The target is recombination endonuclease VII from Studiervirinae.

Target sequence: MVSEDVIKANVQAARKLREEREERRKRTKRISQIKSLYGLTLEQFEDLMHSVGSSCEICKTPLKVGGKKGDTDSACIDHCHSTGVIRGVLCRKCNAAIGALGDTTSSVQRAVSYLEKTLVRRF

Starting nanobody binder, numbered sequentially along the chain: DVQLVESGGGSVQAGGSLRLSCAASGRIDSSYNMAWFRQAPGKEREFVVAINRGDGITSYADSVKGRFTISVDNAKDTVYLQMNSLKPEDTAVYYCAAWPVRLRPSEYKRYWGLGTQVTVSS

Co-folded model of the target and the binder:
Amino acid sequence: MVSEDVIKANVQAARKLREEREERRKRTKRISQIKSLYGLTLEQFEDLMHSVGSSCEICKTPLKVGGKKGDTDSACIDHCHSTGVIRGVLCRKCNAAIGALGDTTSSVQRAVSYLEKTLVRRF
Amino acid sequence: DVQLVESGGGSVQAGGSLRLSCAASGRIDSSYNMAWFRQAPGKEREFVVAINRGDGITSYADSVKGRFTISVDNAKDTVYLQMNSLKPEDTAVYYCAAWPVRLRPSEYKRYWGLGTQVTVSS
Repeated sequence: MVSEDVIKANVQAARKLREEREERRKRTKRISQIKSLYGLTLEQFEDLMHSVGSSCEICKTPLKVGGKKGDTDSACIDHCHSTGVIRGVLCRKCNAAIGALGDTTSSVQRAVSYLEKTLVRRF
Repeated sequence: DVQLVESGGGSVQAGGSLRLSCAASGRIDSSYNMAWFRQAPGKEREFVVAINRGDGITSYADSVKGRFTISVDNAKDTVYLQMNSLKPEDTAVYYCAAWPVRLRPSEYKRYWGLGTQVTVSS
């Protein structure tokens, strides 16, 4: 024979267990998403984002993770191919701009040199 | 060999202040991020604040913004956490952590201190 108090406790325990299972499922899905998008563990990714203030290192816009296709503020993680070191975190817009310029310091420096020439020109 | 040693924990009334210190030794220099995490009883360890020692960029958890301030003395390899306007929900063991600014996923390791207790009474 089961008292009303025991029945209430069992209902609360069952609800808590369902909530814990759902949270575990969401965490597993998040871990898989970060690994798929960036090749990182969740811990590595969180540490990286904290080290850059969760912002694009060029334009300083706050970054999203796993946003919709086309979002300009989605985080892009940049690697050095030869060393495997992560170079930084950029928004999609800045990442695309660096790529369009040639993705090297020399190619970006040529754009800087052009702009500097226009500063000294008159007329 | 890497060590992180926290100090400055204690008991304080709500609204009070505490200042935590974390002294780093070994390879942990200005090429590392340093951070504070905390763990309340029965909860998972959570991020509080980090500082990138290379460029001074800071990151704060929303729950502590405006109340907590991280600072660093690079000559002493020591970071400080000034905790103001403390609340009972800030009660936790506070852990210092460190990881390289230049992260290599295959060689990545986060270093931890042993923790210092902070207790905030209502």

All structures and binding effects described here are computed, not measured.

In trial 1, the N52D variant is predicted to engage the target far less strongly than its parent, the starting design. Binder Asn52, in CDR2, hydrogen-bonds to the backbone of Ser51 in a target helix. The variant cannot be placed reliably, so its contacts are unknown, but aspartate lacks the amide donor that this bond probably needs.

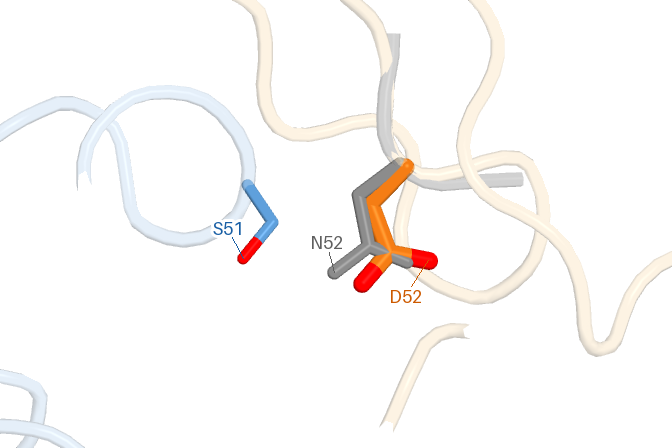
N52D is overlaid on the parent's pose beside target Ser51, with the old side chain gray, the new one orange and the target blue. Dashes in these pictures mark polar contacts in a single prediction; the text follows the consensus of the predictions, so the two can differ.

With Y108V in trial 2, the binder is expected to hold the target far more loosely. Binder Tyr108, in CDR3, lies against the target's helical Glu43, Gln44 and Asp47 and hydrogen-bonds to Asp47. No dependable pose emerges for the variant; valine has no hydroxyl and is presumably too short to cover this surface.

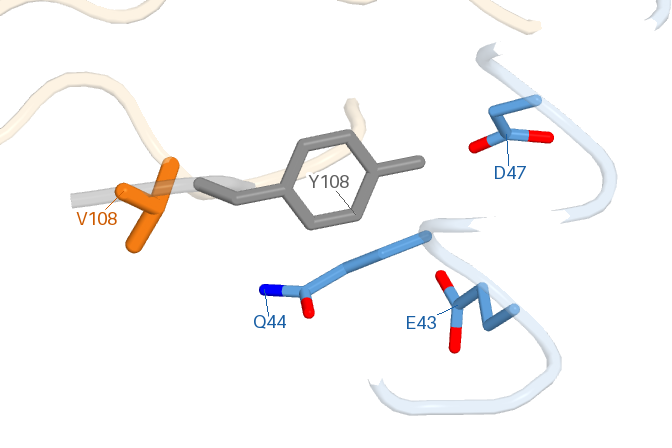
Y108V is overlaid on the parent's pose with target Glu43, Gln44 and Asp47.

For L103V in trial 3, the predicted binding outlook is positive. This CDR3 position keeps its backbone-to-backbone hydrogen bond with target Ile86, although the leucine's packing against Ile86 disappears, as does the bond from binder Arg104 to the target's Thr83 backbone. Binder Asn33 and Trp99 gain hydrogen bonds to target Ser51, and binder Val101 now rests against it. The smaller side chain may let the loop settle better against the helix. L103V is carried forward.

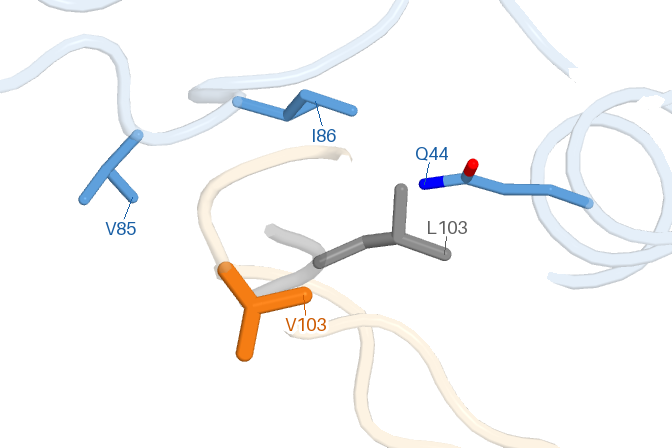
L103V is shown with target Gln44, Val85 and Ile86.

In trial 4, R104V is predicted to weaken binding. Binder Arg104 stretches along the target loop at Thr83, Gly84 and Val85, whereas valine reaches only Val85. Binder Val101 also loses contact with target Ser51. A longer side chain appears useful for covering this loop, and the parent is kept.

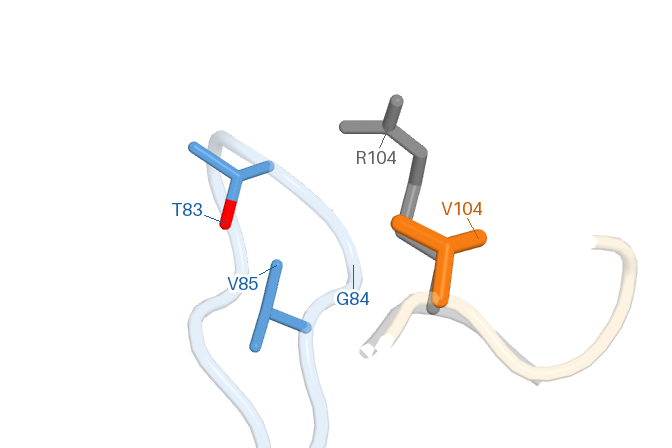
R104V is shown with target Thr83, Gly84 and Val85.

For D55S/I57T/W99F/V101T in trial 5, computed affinity rises relative to the parent. In binder CDR2, Ser55 grazes target Ser51 where aspartate had no steady contact, and Thr57 lies against target Val52 as isoleucine did. In CDR3, Phe99 still packs against target Asp47 but lacks tryptophan's hydrogen bonds to the Asp47 backbone and Ser51, while Thr101 adds target Leu48 to the existing Ser51 contact. Hydrogen bonds from binder Asn33 to target Ser51 and from the binder's Pro105 backbone to target Gln44 are lost. Broader packing on the helix may outweigh these losses, but no replacement can be credited alone. All four join L103V in the new parent.

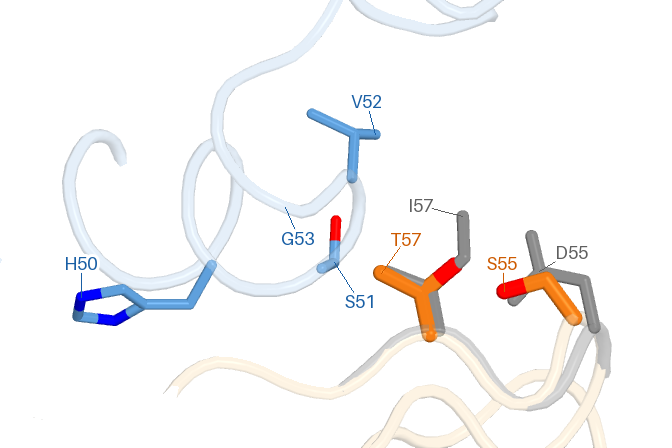
I57T and D55S are shown with target His50, Ser51, Val52 and Gly53.

In the V103L variant of trial 6, the modelled association is weaker than in the parent. Leucine keeps the backbone bond to target Ile86, and binder Pro105 regains its bond to target Gln44, so the contacts do not explain the decline. The result nevertheless agrees with trial 3, and Val103 stays.

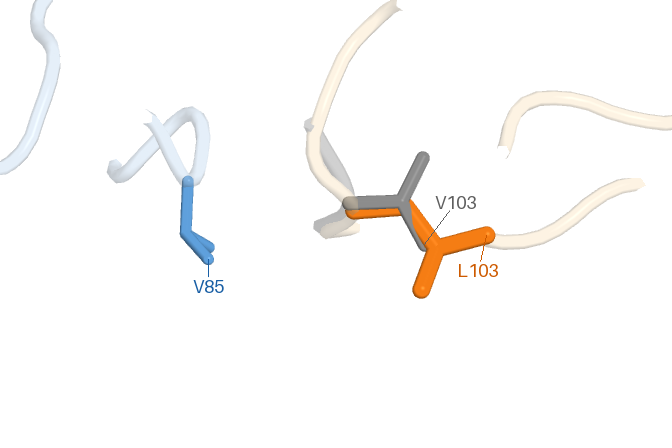
V103L is shown with target Val85.

In trial 7, N52L/S59H/R102G/Y108W is predicted to engage the target far less strongly than the parent, and is discarded. In the parent, binder Asn52, Ser59 and Arg102 hydrogen-bond to the target backbone at Ser51, His50 and Arg87, respectively. Arg102 also forms a salt bridge with target Glu57, and binder Tyr108 bonds to target Asp47. The variant has no trustworthy pose. Disturbing so many polar contacts is a plausible cause, though their effects cannot be separated.

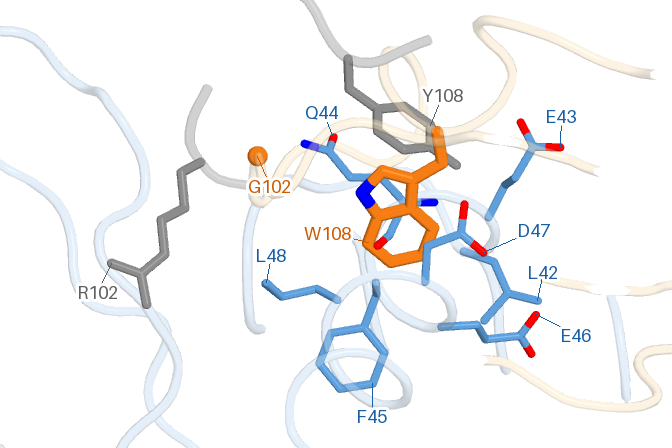
Y108W and R102G are overlaid on the parent's pose with target residues Leu42 through Leu48.

With R102N in trial 8, the binder is expected to bind about as before. Asparagine gives up the salt bridge with target Glu57 but hydrogen-bonds to the target backbone at Ile86 as well as Arg87. This suggests that the charge is dispensable when backbone bonding is maintained. The parent retains Arg102.

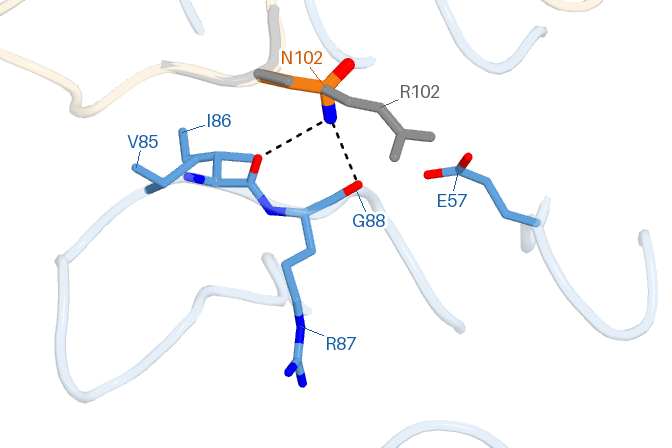
R102N is shown with target Glu57, Val85, Ile86, Arg87 and Gly88.

For F99W/V103Y/Y108L/R110K in trial 9, the computed outlook is negative. Binder Trp99 still lies against target Asp47, Tyr103 adds packing to its backbone bond with target Ile86, and Lys110 preserves arginine's salt bridges with target Glu43 and Asp47. Binder Leu108, however, only brushes target Gln44 and Asp47. Although binder Asn33, Asn52 and Pro105 gain hydrogen bonds, Thr101 loses its helix contacts and Arg102 its salt bridge. Removal of Tyr108 probably contributes, given trial 2. The parent is unchanged.

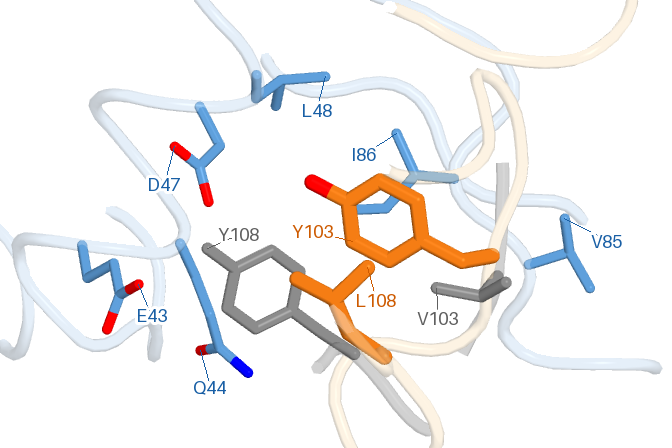
V103Y and Y108L are shown with target Glu43, Gln44, Asp47, Leu48, Val85 and Ile86.

In trial 10, T101V/R102Y/R104Y/E107D is predicted to weaken binding. Binder Val101 keeps target Leu48 but trades Ser51 for Asp47. Binder Tyr102 lies along target Ile86, Arg87 and Gly88 and hydrogen-bonds to Glu57, losing the salt bridge and the Arg87 backbone bond. Binder Tyr104 keeps this parent's contacts with target Thr83 and Val85 and adds Gly84, while binder position 107 has no steady contact either way. The extra packing may not repay the polar contacts lost at 102, and the set is dropped.

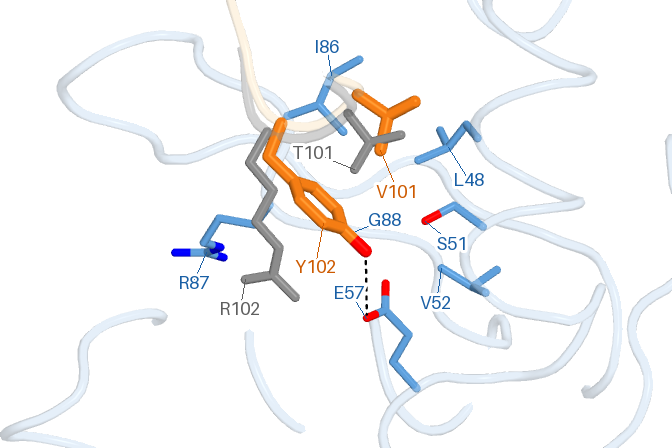
R102Y and T101V are shown with target Leu48, Ser51, Val52, Glu57, Ile86, Arg87 and Gly88.

For N33H/R102D/R104W/R110K in trial 11, predicted affinity falls sharply, and the parent stands. With no reliable placement, any explanation is tentative. Binder Asp102 could repel target Glu57, its predecessor's salt-bridge partner. Bulky rings at binder positions 33 and 104 might also fit poorly against target Ser51 and Val85, whereas Lys110 conserves the charge facing target Glu43 and Asp47.

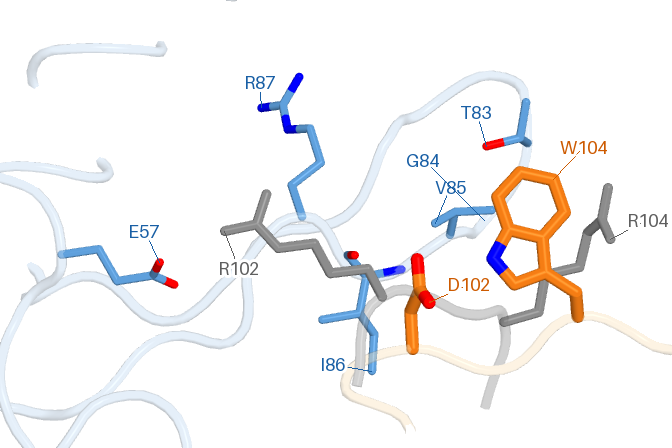
R102D and R104W are overlaid on the parent's pose with target Glu57 and Thr83 through Arg87.

In the G54A variant of trial 12, modelled binding is about as strong as in the parent. Neither residue at this CDR2 position contacts the target steadily, which may explain why the methyl group is tolerated. Binder Asn52 gains packing against target Ser51 without evident benefit, and Gly54 is kept in the binder.

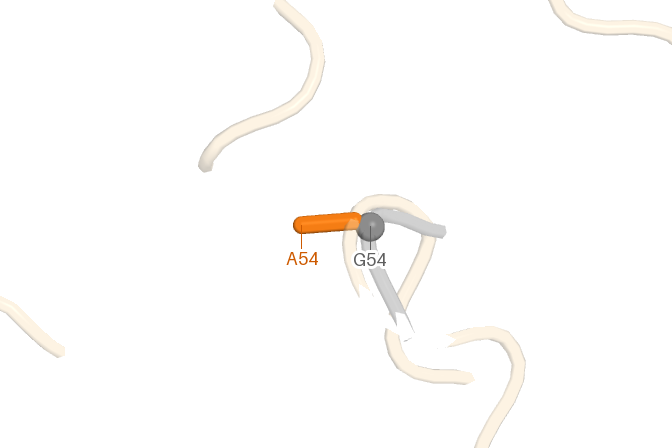
G54A is shown with no target residue near enough to draw.

In trial 13, Y108V, now made in the current parent, is predicted to engage the target far less strongly. As in trial 2, the variant cannot be positioned with confidence and is rejected. The same result in both backgrounds suggests a dependence on the tyrosine's packing across target Glu43, Gln44 and Asp47, its hydrogen bond to Asp47, or both.

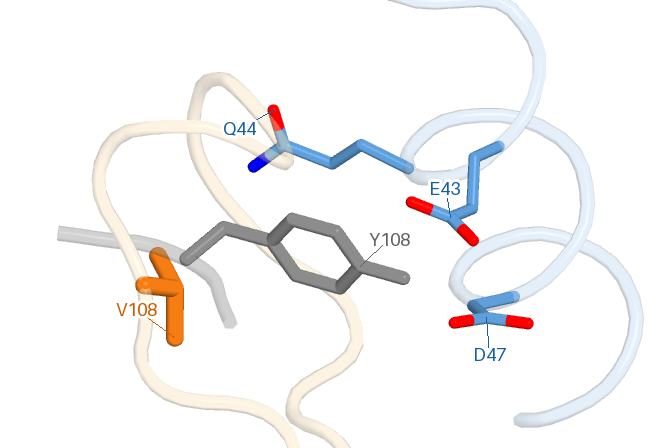
Y108V is overlaid on the parent's pose beside target Glu43, Gln44 and Asp47.

With R102F/V103N/R104Y/R110D in trial 14, the binder is expected to bind far more loosely. No credible pose is obtained. Binder Asp110 would put a negative charge where arginine pairs with target Glu43 and Asp47, and Phe102 cannot reproduce arginine's polar contacts with target Glu57 and Arg87. The replacements at 103 and 104, facing the target's Thr83 to Ile86 loop, may contribute too. None is retained.

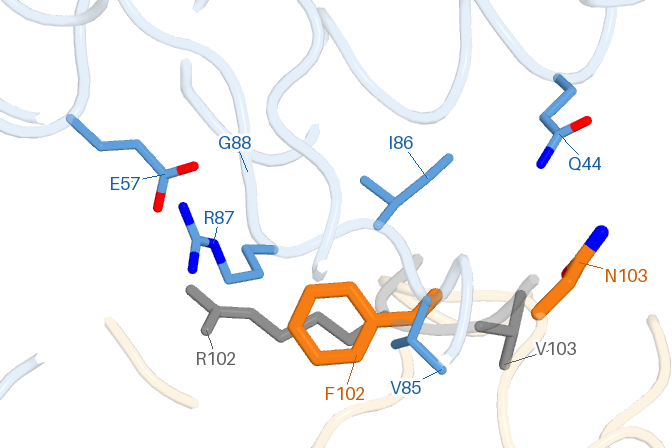
R102F and V103N are overlaid on the parent's pose with target Gln44, Glu57 and Val85 through Gly88.

For R102V in trial 15, the predicted outlook is negative. Valine rests against target Gln44 and bonds to neither Glu57 nor Arg87. Binder Val103 gains contact with target Val85 and binder Pro105 bonds to Gln44, but binder Thr101 loses target Leu48 and Ser51. Set beside the neutral R102N, this suggests that position 102 needs a side chain able to hydrogen-bond to the Arg87 backbone. Arginine stays.

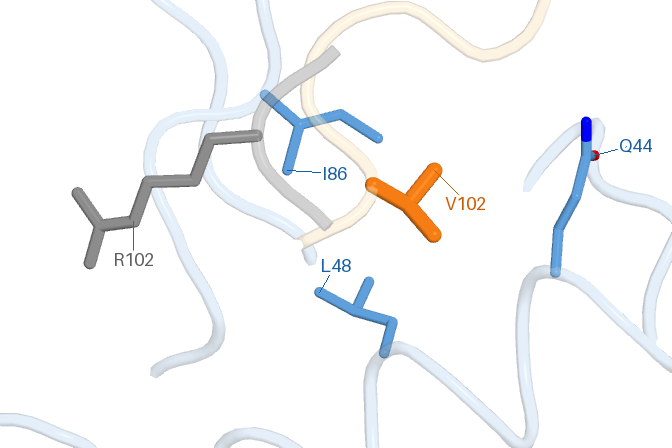
R102V is shown with target Gln44, Leu48 and Ile86, with the parent overlaid on the variant's pose.

In trial 16, P100R is predicted to leave binding essentially unchanged. Neither proline nor arginine at this CDR3 position makes a lasting target contact. The neighboring binder Thr101 gains packing against target Asp47 and a hydrogen bond to target Ser51, with no clear advantage, so the replacement is not adopted.

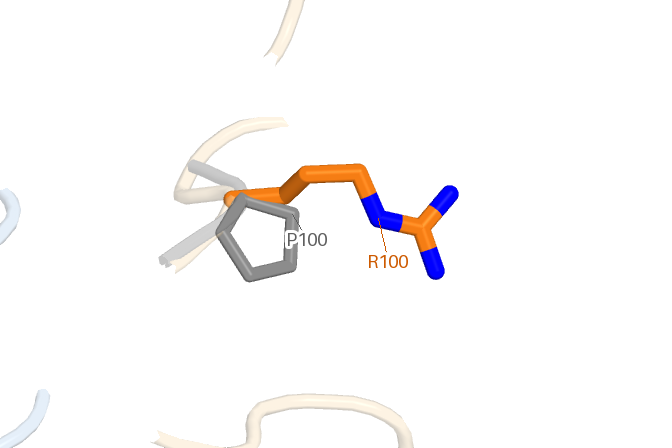
P100R is shown with no target residue within drawing range.

For N33D/T57E/R102Y/P105A in trial 17, computed affinity falls. Binder Asp33 hydrogen-bonds to target Ser51 in place of packing, and binder Glu57 touches target Gly53 as well as Val52. Binder Tyr102 lies against target Arg87 and Gly88 without arginine's polar bonds. Binder Ala105 only skims target Gly39, Leu40 and Gln44, whereas proline packed against Leu40 and Ile86. Binder Ser59 also loses its bond to the target's His50 backbone, and binder Thr101 its Ser51 contact. The losses at 102 and 105 are plausible causes, though neither is isolated here.

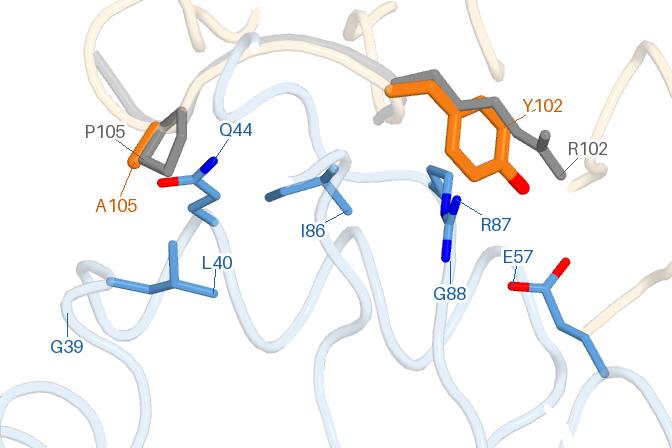
R102Y and P105A are shown with target Gly39, Leu40, Gln44, Glu57, Ile86, Arg87 and Gly88.

The best design overall is the parent established in trial 5, carrying D55S/I57T/W99F/V101T/L103V. It is predicted to bind far better than the starting design, with moderate confidence in the modelled interface.

Final binder sequence: DVQLVESGGGSVQAGGSLRLSCAASGRIDSSYNMAWFRQAPGKEREFVVAINRGSGTTSYADSVKGRFTISVDNAKDTVYLQMNSLKPEDTAVYYCAAFPTRVRPSEYKRYWGLGTQVTVSS

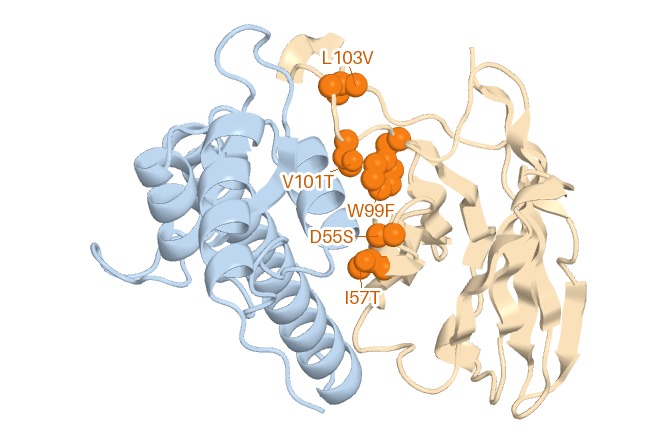
The final complex is shown with the target pale blue, the binder pale orange and the side chains that differ from the start as orange spheres.

The predictions favor a binder that covers both the target's helical surface from Glu43 to Val52 and its Thr83 to Arg87 segment. On the helix, single replacements best support binder Tyr108, with its ring and hydroxyl at target Asp47, and binder Asn52, with its neutral amide at the target's Ser51 backbone. A positive residue at binder 110 complements target Glu43 and Asp47, and binder Ser59 bonds to the target's His50 backbone, although neither position is tested alone. Binder Ser55, Thr57, Phe99 and Thr101 are favored as a group.

Along the second segment, the predictions favor a binder with arginine or asparagine at 102 to bond to the target backbone, valine over leucine at 103, and the long arginine over valine at 104. Binder Pro105 spans target Leu40 and Ile86, though its value is less certain. The clearest things to avoid in the binder are aspartate at 52 and valine at 108, followed by valine at 102; acidic residues at 102 or 110 also look unfavorable, but only from combined replacements. The replacements tried at the noncontacting positions 54 and 100 bring no predicted gain.